A nanobody against a Paracoccus monooxygenase

The target was a monooxygenase from Paracoccus, or possibly one domain of it: MQLIVRYTHADPATFRTAFDADAEDRGRNGLTLLQLWREDDGHSWALFQVGNPKAARDYLKGAAAVFAAQAGVTATDAHFVETV

The starting binder was this nanobody: QVQLQESGGGLVQAGGSLRLSCAASGRTSSTEVMGWFRQAPGKEREFVAAVLWSSGNTYNADSVKGRFTISRDNAKNTVSLQMNSLKPEDTAVYYCAAISFDEETLKLETYWGQGTQVTVSS

Structure prediction before any mutation:
Amino acid sequence: MQLIVRYTHADPATFRTAFDADAEDRGRNGLTLLQLWREDDGHSWALFQVGNPKAARDYLKGAAAVFAAQAGVTATDAHFVETV
Amino acid sequence: QVQLQESGGGLVQAGGSLRLSCAASGRTSSTEVMGWFRQAPGKEREFVAAVLWSSGNTYNADSVKGRFTISRDNAKNTVSLQMNSLKPEDTAVYYCAAISFDEETLKLETYWGQGTQVTVSS
Repeated sequence: MQLIVRYTHADPATFRTAFDADAEDRGRNGLTLLQLWREDDGHSWALFQVGNPKAARDYLKGAAAVFAAQAGVTATDAHFVETV
Repeated sequence: QVQLQESGGGLVQAGGSLRLSCAASGRTSSTEVMGWFRQAPGKEREFVAAVLWSSGNTYNADSVKGRFTISRDNAKNTVSLQMNSLKPEDTAVYYCAAISFDEETLKLETYWGQGTQVTVSS
């Protein structure tokens, strides 16, 4: 199981600094970064391996919102996906 | 949908203090994080401080650490920002923000107030 997330953000450098700083919090919730992409100056994409689906959902509703504030992220769109 | 109204902005001399308040009508448990952002002329909106509604835990940008204190009042559905030791570089429009997360759609969205001007003169 993976999680794919699209981030809407203001400043790409501010986003990247906060995103890198959040790695430990994500790891504690079973989210391992597989890929980070920049779509444009206002949007980025991340793909995570999901080791614990419940912990990932708990992260998304709590700690991810604090990360979003710090990163200048104003919206996210997240999807759990399976390899086919 | 949460509605946000800021108050408490104004003109203050450097070294002074100001307290901003934000009334959050219609807040629900989906809005766990509330905070303050600011936007100076010609700059992008930047994070100032946030509070977790359930725990009261707070987070500050490095630039305001030790000078600004965010708090929330559960009974009044308000978030406040106490700003001490103000500097001219703190001059900006300050926005109250509420970050909502929908557990069914997995979408995070940010709601903004109209903003309140803070001007710090030297």

Residues are numbered sequentially along each chain, not by an antibody scheme. The structures, and every effect on binding, were computed rather than measured.

The site combined a helical stretch of the target, from R57 to Q70, with a neighbouring strand running through T74, T76, D77, A78 and F80. The nanobody covered the small hydrophobic side chains of the helical stretch with CDR1, CDR2, part of CDR3 and the framework residues F37 and F47. CDR3 also paired with the strand through backbone hydrogen bonds. Each mutant was compared with the baseline, meaning the best design up to that point.

We begin in CDR3 with L108R, which raised predicted affinity. The leucine had lain against target A65, A68, A75 and T76. The arginine still touched A65, hydrogen-bonded to T76, and reached the backbone of target L60. Its long stem and polar tip probably suited a spot that offered both nonpolar surface and hydrogen-bond acceptors. This mutant became the baseline.

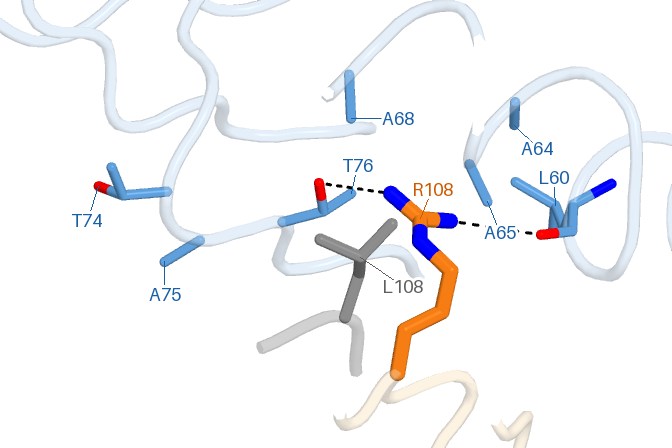
L108R near target L60, A65 and T76, with the old side chain gray, the new one orange and target residues blue. The close-ups each come from a single predicted structure, whose polar contacts are dashed; the text counts only contacts that most of the models share.

F101Y with R108Q, both in CDR3, was predicted to be damaging. The tyrosine rested on target L60 and K61, just as the phenylalanine had. The shorter glutamine kept A65 but lost the hydrogen bonds to L60 and T76, a plausible cost, although the replacements were not separated.

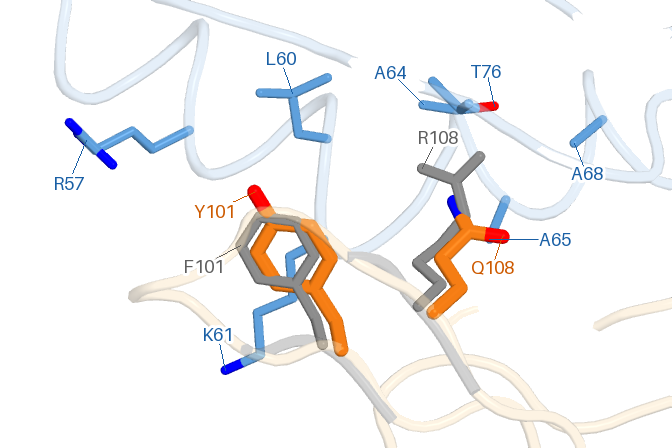
R108Q and F101Y beside target L60, K61, A65 and T76.

With Y59N in CDR2, predicted affinity fell. Asparagine preserved the contact with target V66 and even added a hydrogen bond to Q70, while CDR1 lost its contacts with target K61 and G62. Perhaps a small amide could not cover valine as well as the tyrosine ring.

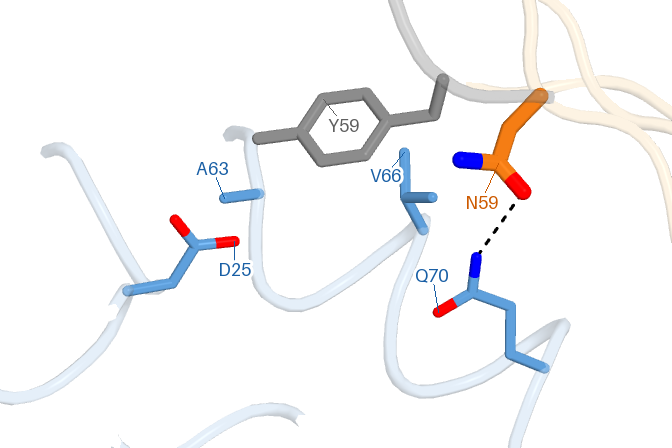
Y59N near target V66 and Q70.

The CDR3 pair L106D and K107P was expected to reduce affinity sharply. L106 had sat against target L60, A78 and F80, and K107 had formed a salt bridge with target D77. The mutant could not be placed reliably, so its contacts were unknown. A charge on a hydrophobic patch, or a proline unable to donate a backbone hydrogen bond, could each have been responsible.

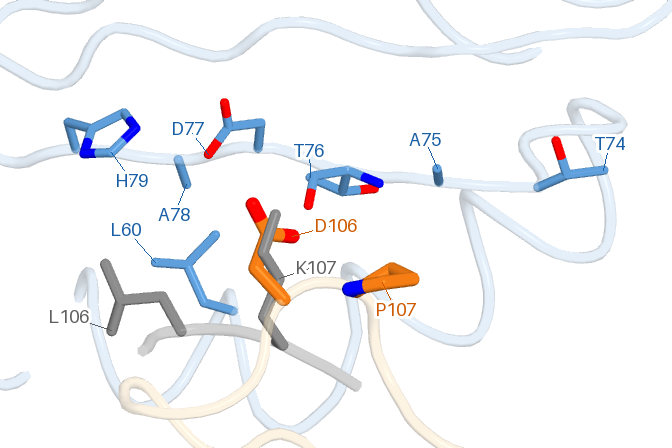
L106D and K107P, laid onto the earlier design's pose, near target L60, T76, D77 and A78.

Combining L52F in CDR2 with F101L was predicted to destabilize the complex greatly. At binder position 52, the ring added target V66 to the existing G62 contact, while L101 still met target L60 and K61. Hydrogen bonds to target R57, K61 and T76 disappeared elsewhere, so the bulk at 52 or the missing ring at 101 may have shifted the fit.

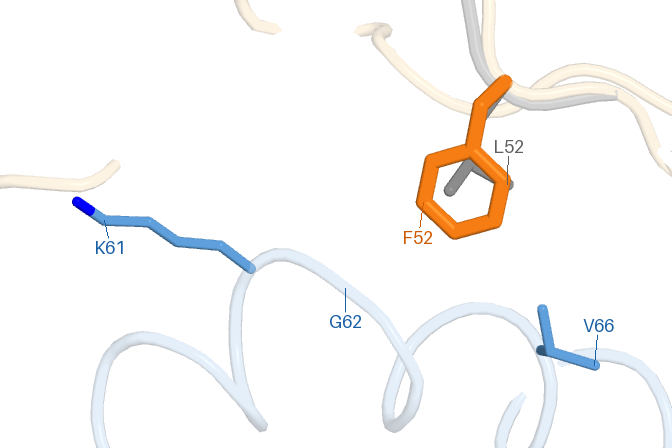
L52F near target K61, G62 and V66, with the old binder laid onto the new pose.

For S29D in CDR1 together with F101Y, predicted affinity was lower. D29 kept the serine's hydrogen bond to target K61, and Y101 kept the ring's partners, L60 and K61. Binder E103 lost a hydrogen bond to target R57, but the contacts offered little further explanation.

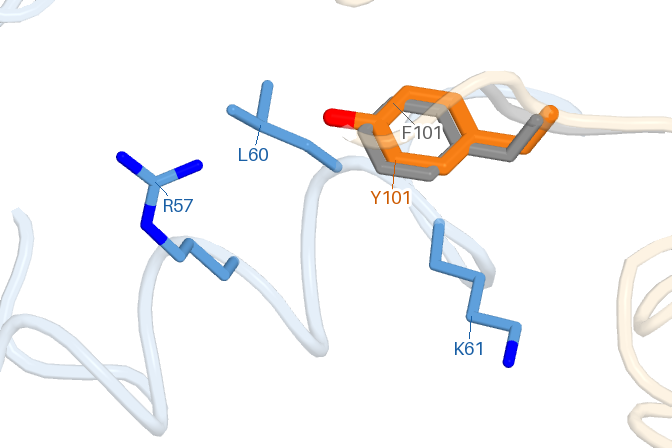
F101Y beside target R57, L60 and K61.

L52S with F101W was predicted to be advantageous. The small serine left target G62 and only grazed V66, while tryptophan took over the contacts with target L60 and K61. Binder V33 now lay on target A65 and V66, and binder I99 regained A69. The broader ring may have covered the helix better, or the serine may have let it settle closer. Both replacements joined L108R in the baseline.

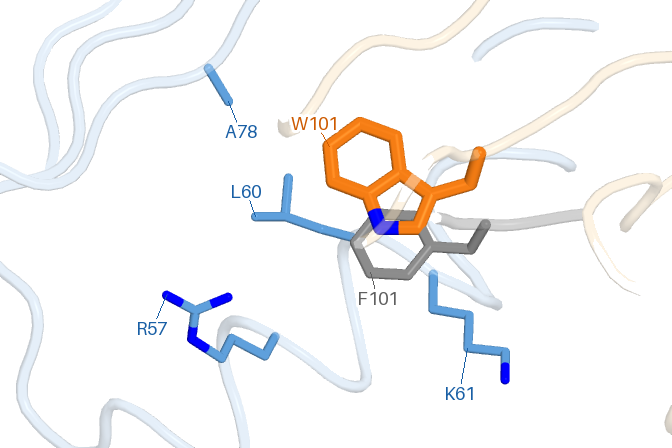
F101W among target R57, L60, K61 and A78.

Predicted affinity dropped steeply with I99M in CDR3. Isoleucine had fitted against target A65 and A69, whereas methionine touched A68 instead. This shallow alanine surface seemed to favor a compact, branched side chain over a longer one.

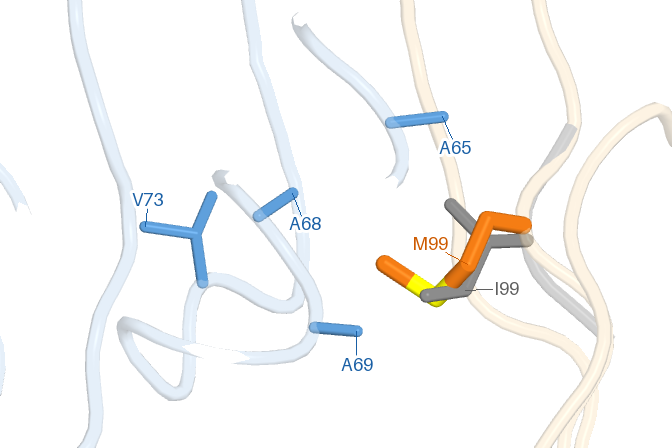
I99M near target A65, A68 and A69.

W101L plus E109H, also in CDR3, was predicted to be very damaging. Leucine still reached target L60 and K61, and histidine gave up the glutamate's marginal contact with target T74. Binder L106 and R108 also lost their backbone pairing with target A78 and T76. A smaller residue at 101 may have supported the loop less well, though E109H could have contributed.

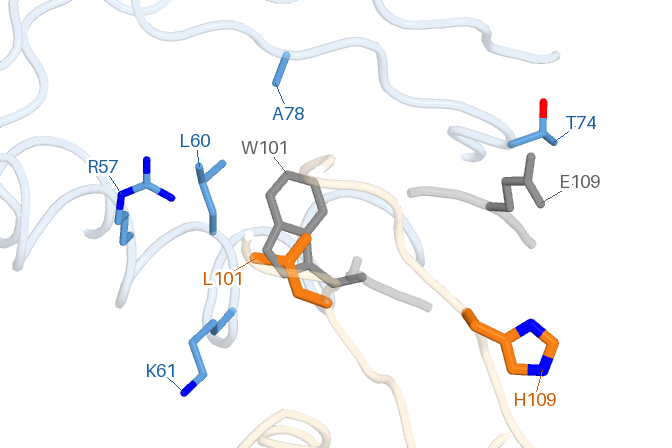
W101L and E109H with target L60, K61, T74 and A78.

The conservative-looking Y59F and L106I gave much lower predicted affinity. F59 stayed on target V66, and I106 kept the leucine's contacts with target A78 and F80, including the backbone hydrogen bond. However, the salt bridges from binder E103 to target K61 and from binder K107 to target D77 both vanished. Which replacement disturbed them was unclear.

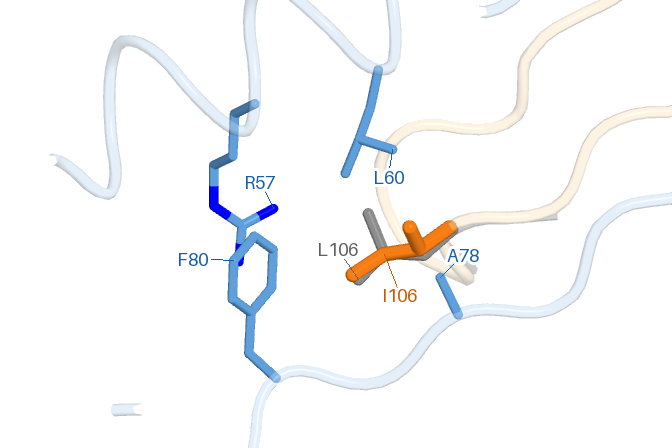
L106I next to target L60, A78 and F80.

K107L alone was expected to reduce affinity greatly. Leucine could lie against target D77 but could not replace the lysine's salt bridge. That suggested the charge pairing mattered, beyond simply filling the space.

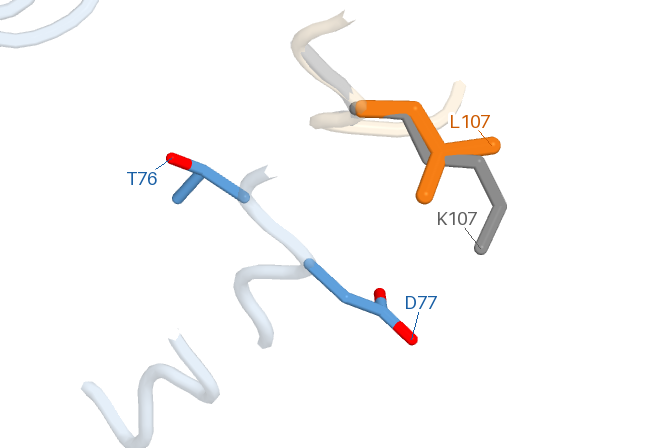
K107L beside target T76 and D77.

I99Y was predicted to destabilize the complex severely. The tyrosine retained target A69 but exchanged A65 for A68, and binder E32 came away from target K61. As with methionine, a larger side chain apparently fitted poorly against this part of the helix.

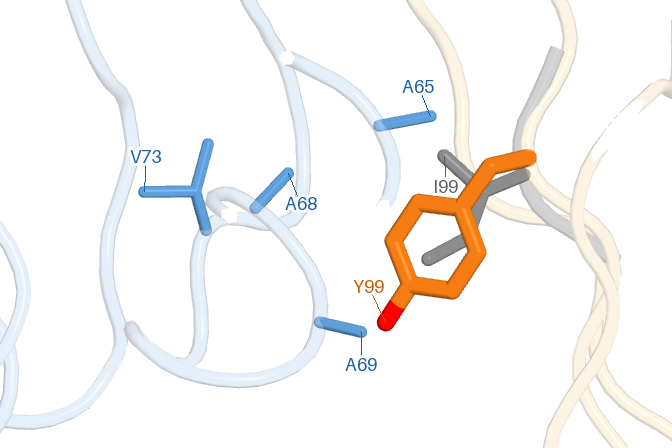
I99Y near target A65, A68 and A69.

With Y59G, predicted affinity fell a long way. Removing the side chain ended that position's contact with target V66, and binder V33 lost V66 too. The tyrosine had probably helped to enclose the valine.

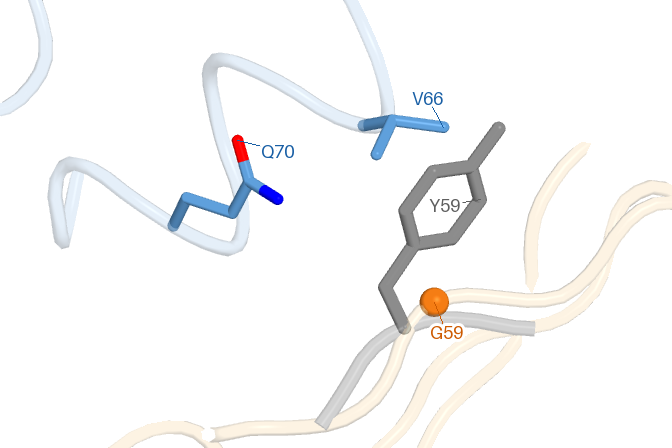
Y59G near target V66 and Q70.

A50M in CDR2, paired with L106I, also left predicted affinity far lower. Alanine had only brushed target A69, whereas methionine spread over A65, V66 and A69, and binder V33 lost its hold on A65 and V66. I106 again kept the leucine's partners. Methionine may have crowded out existing packing, but L106I was never tried alone and could have shared the blame.

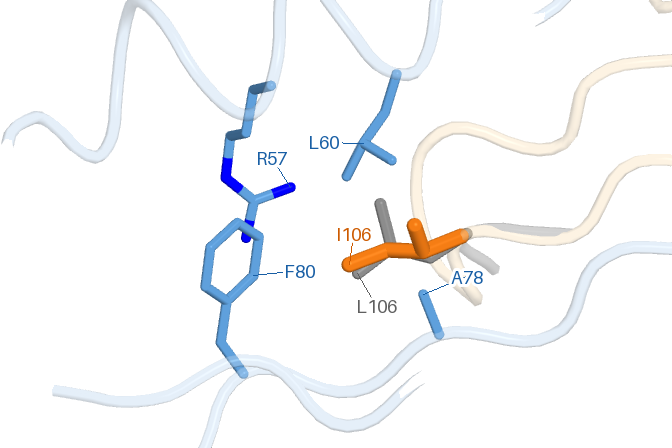
L106I among target R57, L60, A78 and F80.

W101I was predicted to be highly damaging. The tryptophan had covered target L60 and K61, and without it no dependable binding arrangement emerged. This single replacement supported the idea that the position needed a broad ring, and that hydrophobicity alone was insufficient.

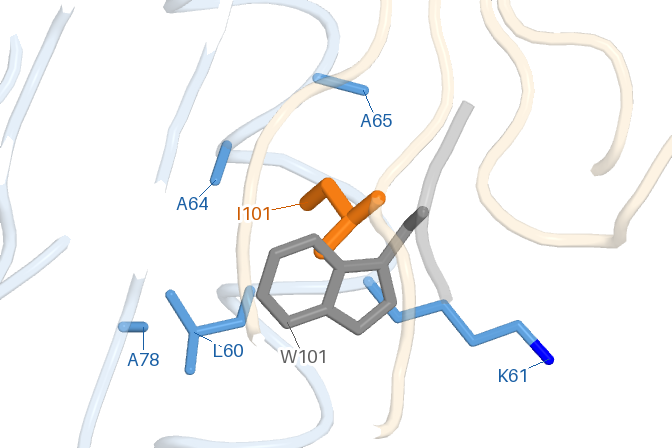
W101I, laid onto the earlier design's pose, near target L60 and K61.

Predicted affinity declined sharply for Y59H with R108Q. Histidine still met target V66. Glutamine kept the backbone pairing with target T76 but lost the arginine's packing on A64 and A65 and its hydrogen bond to L60. The shorter reach was a likely cost, though not one separable from Y59H.

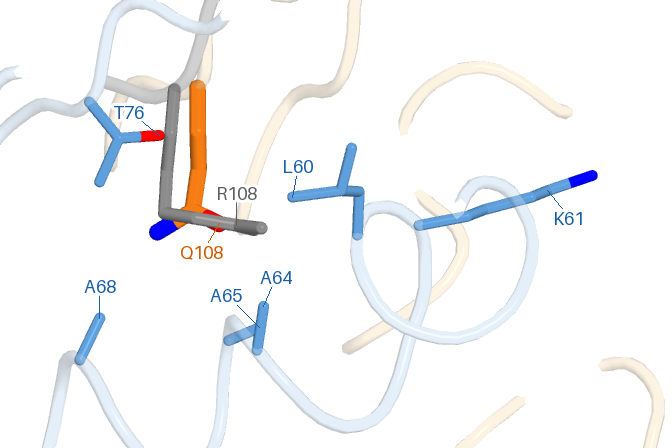
R108Q with target L60, A64, A65 and T76.

R108W was expected to weaken binding drastically. The arginine had linked target L60 in the helix to T76 in the strand, while the tryptophan mutant had no trustworthy position on the target. A rigid, bulky ring presumably could not follow the same path.

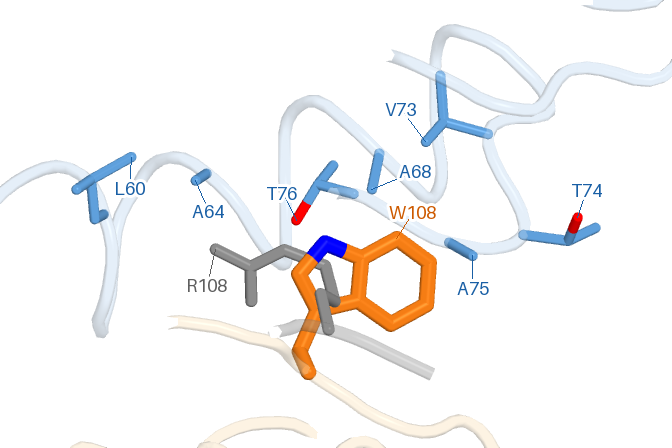
R108W near target L60, A64 and T76.

W101F with R108E lowered predicted affinity greatly. Phenylalanine retained target L60 and K61, but glutamate kept only A65 of the arginine's partners, and backbone pairing was lost along the target strand at T74, T76 and A78. A carboxylate cannot donate a hydrogen bond to the L60 backbone, which may have mattered alongside the smaller ring.

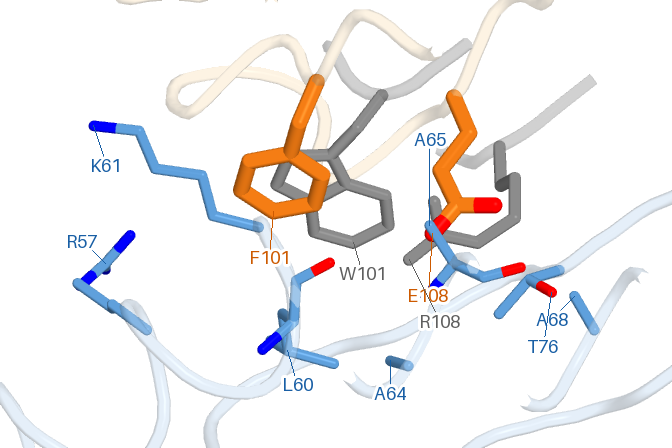
R108E and W101F beside target L60, K61, A65 and T76.

The best design overall carried L52S, F101W and L108R, and its predicted affinity was much higher than that of the start, with a confidently modelled interface. Its sequence was: QVQLQESGGGLVQAGGSLRLSCAASGRTSSTEVMGWFRQAPGKEREFVAAVSWSSGNTYNADSVKGRFTISRDNAKNTVSLQMNSLKPEDTAVYYCAAISWDEETLKRETYWGQGTQVTVSS

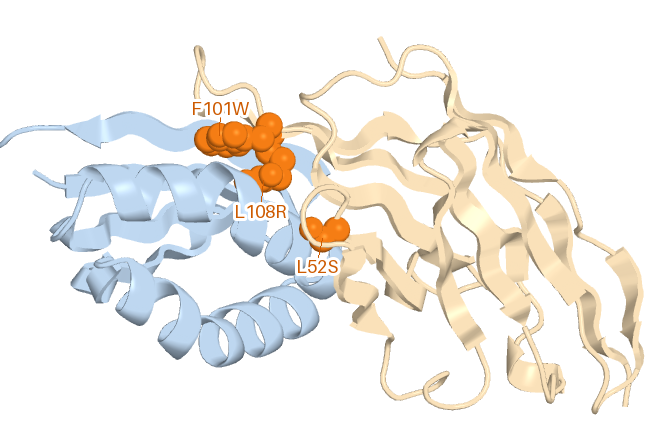
The final complex, with the target pale blue, the binder pale orange and side chains that differ from the start as orange spheres.

What, then, did this target want? The predictions favored a CDR3 paired with the target strand, with binder L106, R108 and T110 bonding to the backbone of target A78, T76 and T74. They favored arginine at 108 to bridge strand and helix, and lysine at 107 opposite target D77. A broad aromatic, tryptophan in the best design, suited position 101 over target L60 and K61, with binder E103 forming a salt bridge to that lysine. Around target A65, V66 and A69, they favored compact I99 and aromatic Y59, accompanied by binder V33, F37 and F47. Small residues at binder 50 and 52 and leucine at 106 came out ahead, but only in combined replacements.

The predictions argued against enlarging position 99, shrinking 59, making 101 aliphatic, removing the charge at 107, or putting a bulky ring at 108. Shorter or acidic residues at 108 also looked unpromising. Added contacts were a poor guide when they displaced packing that was already there.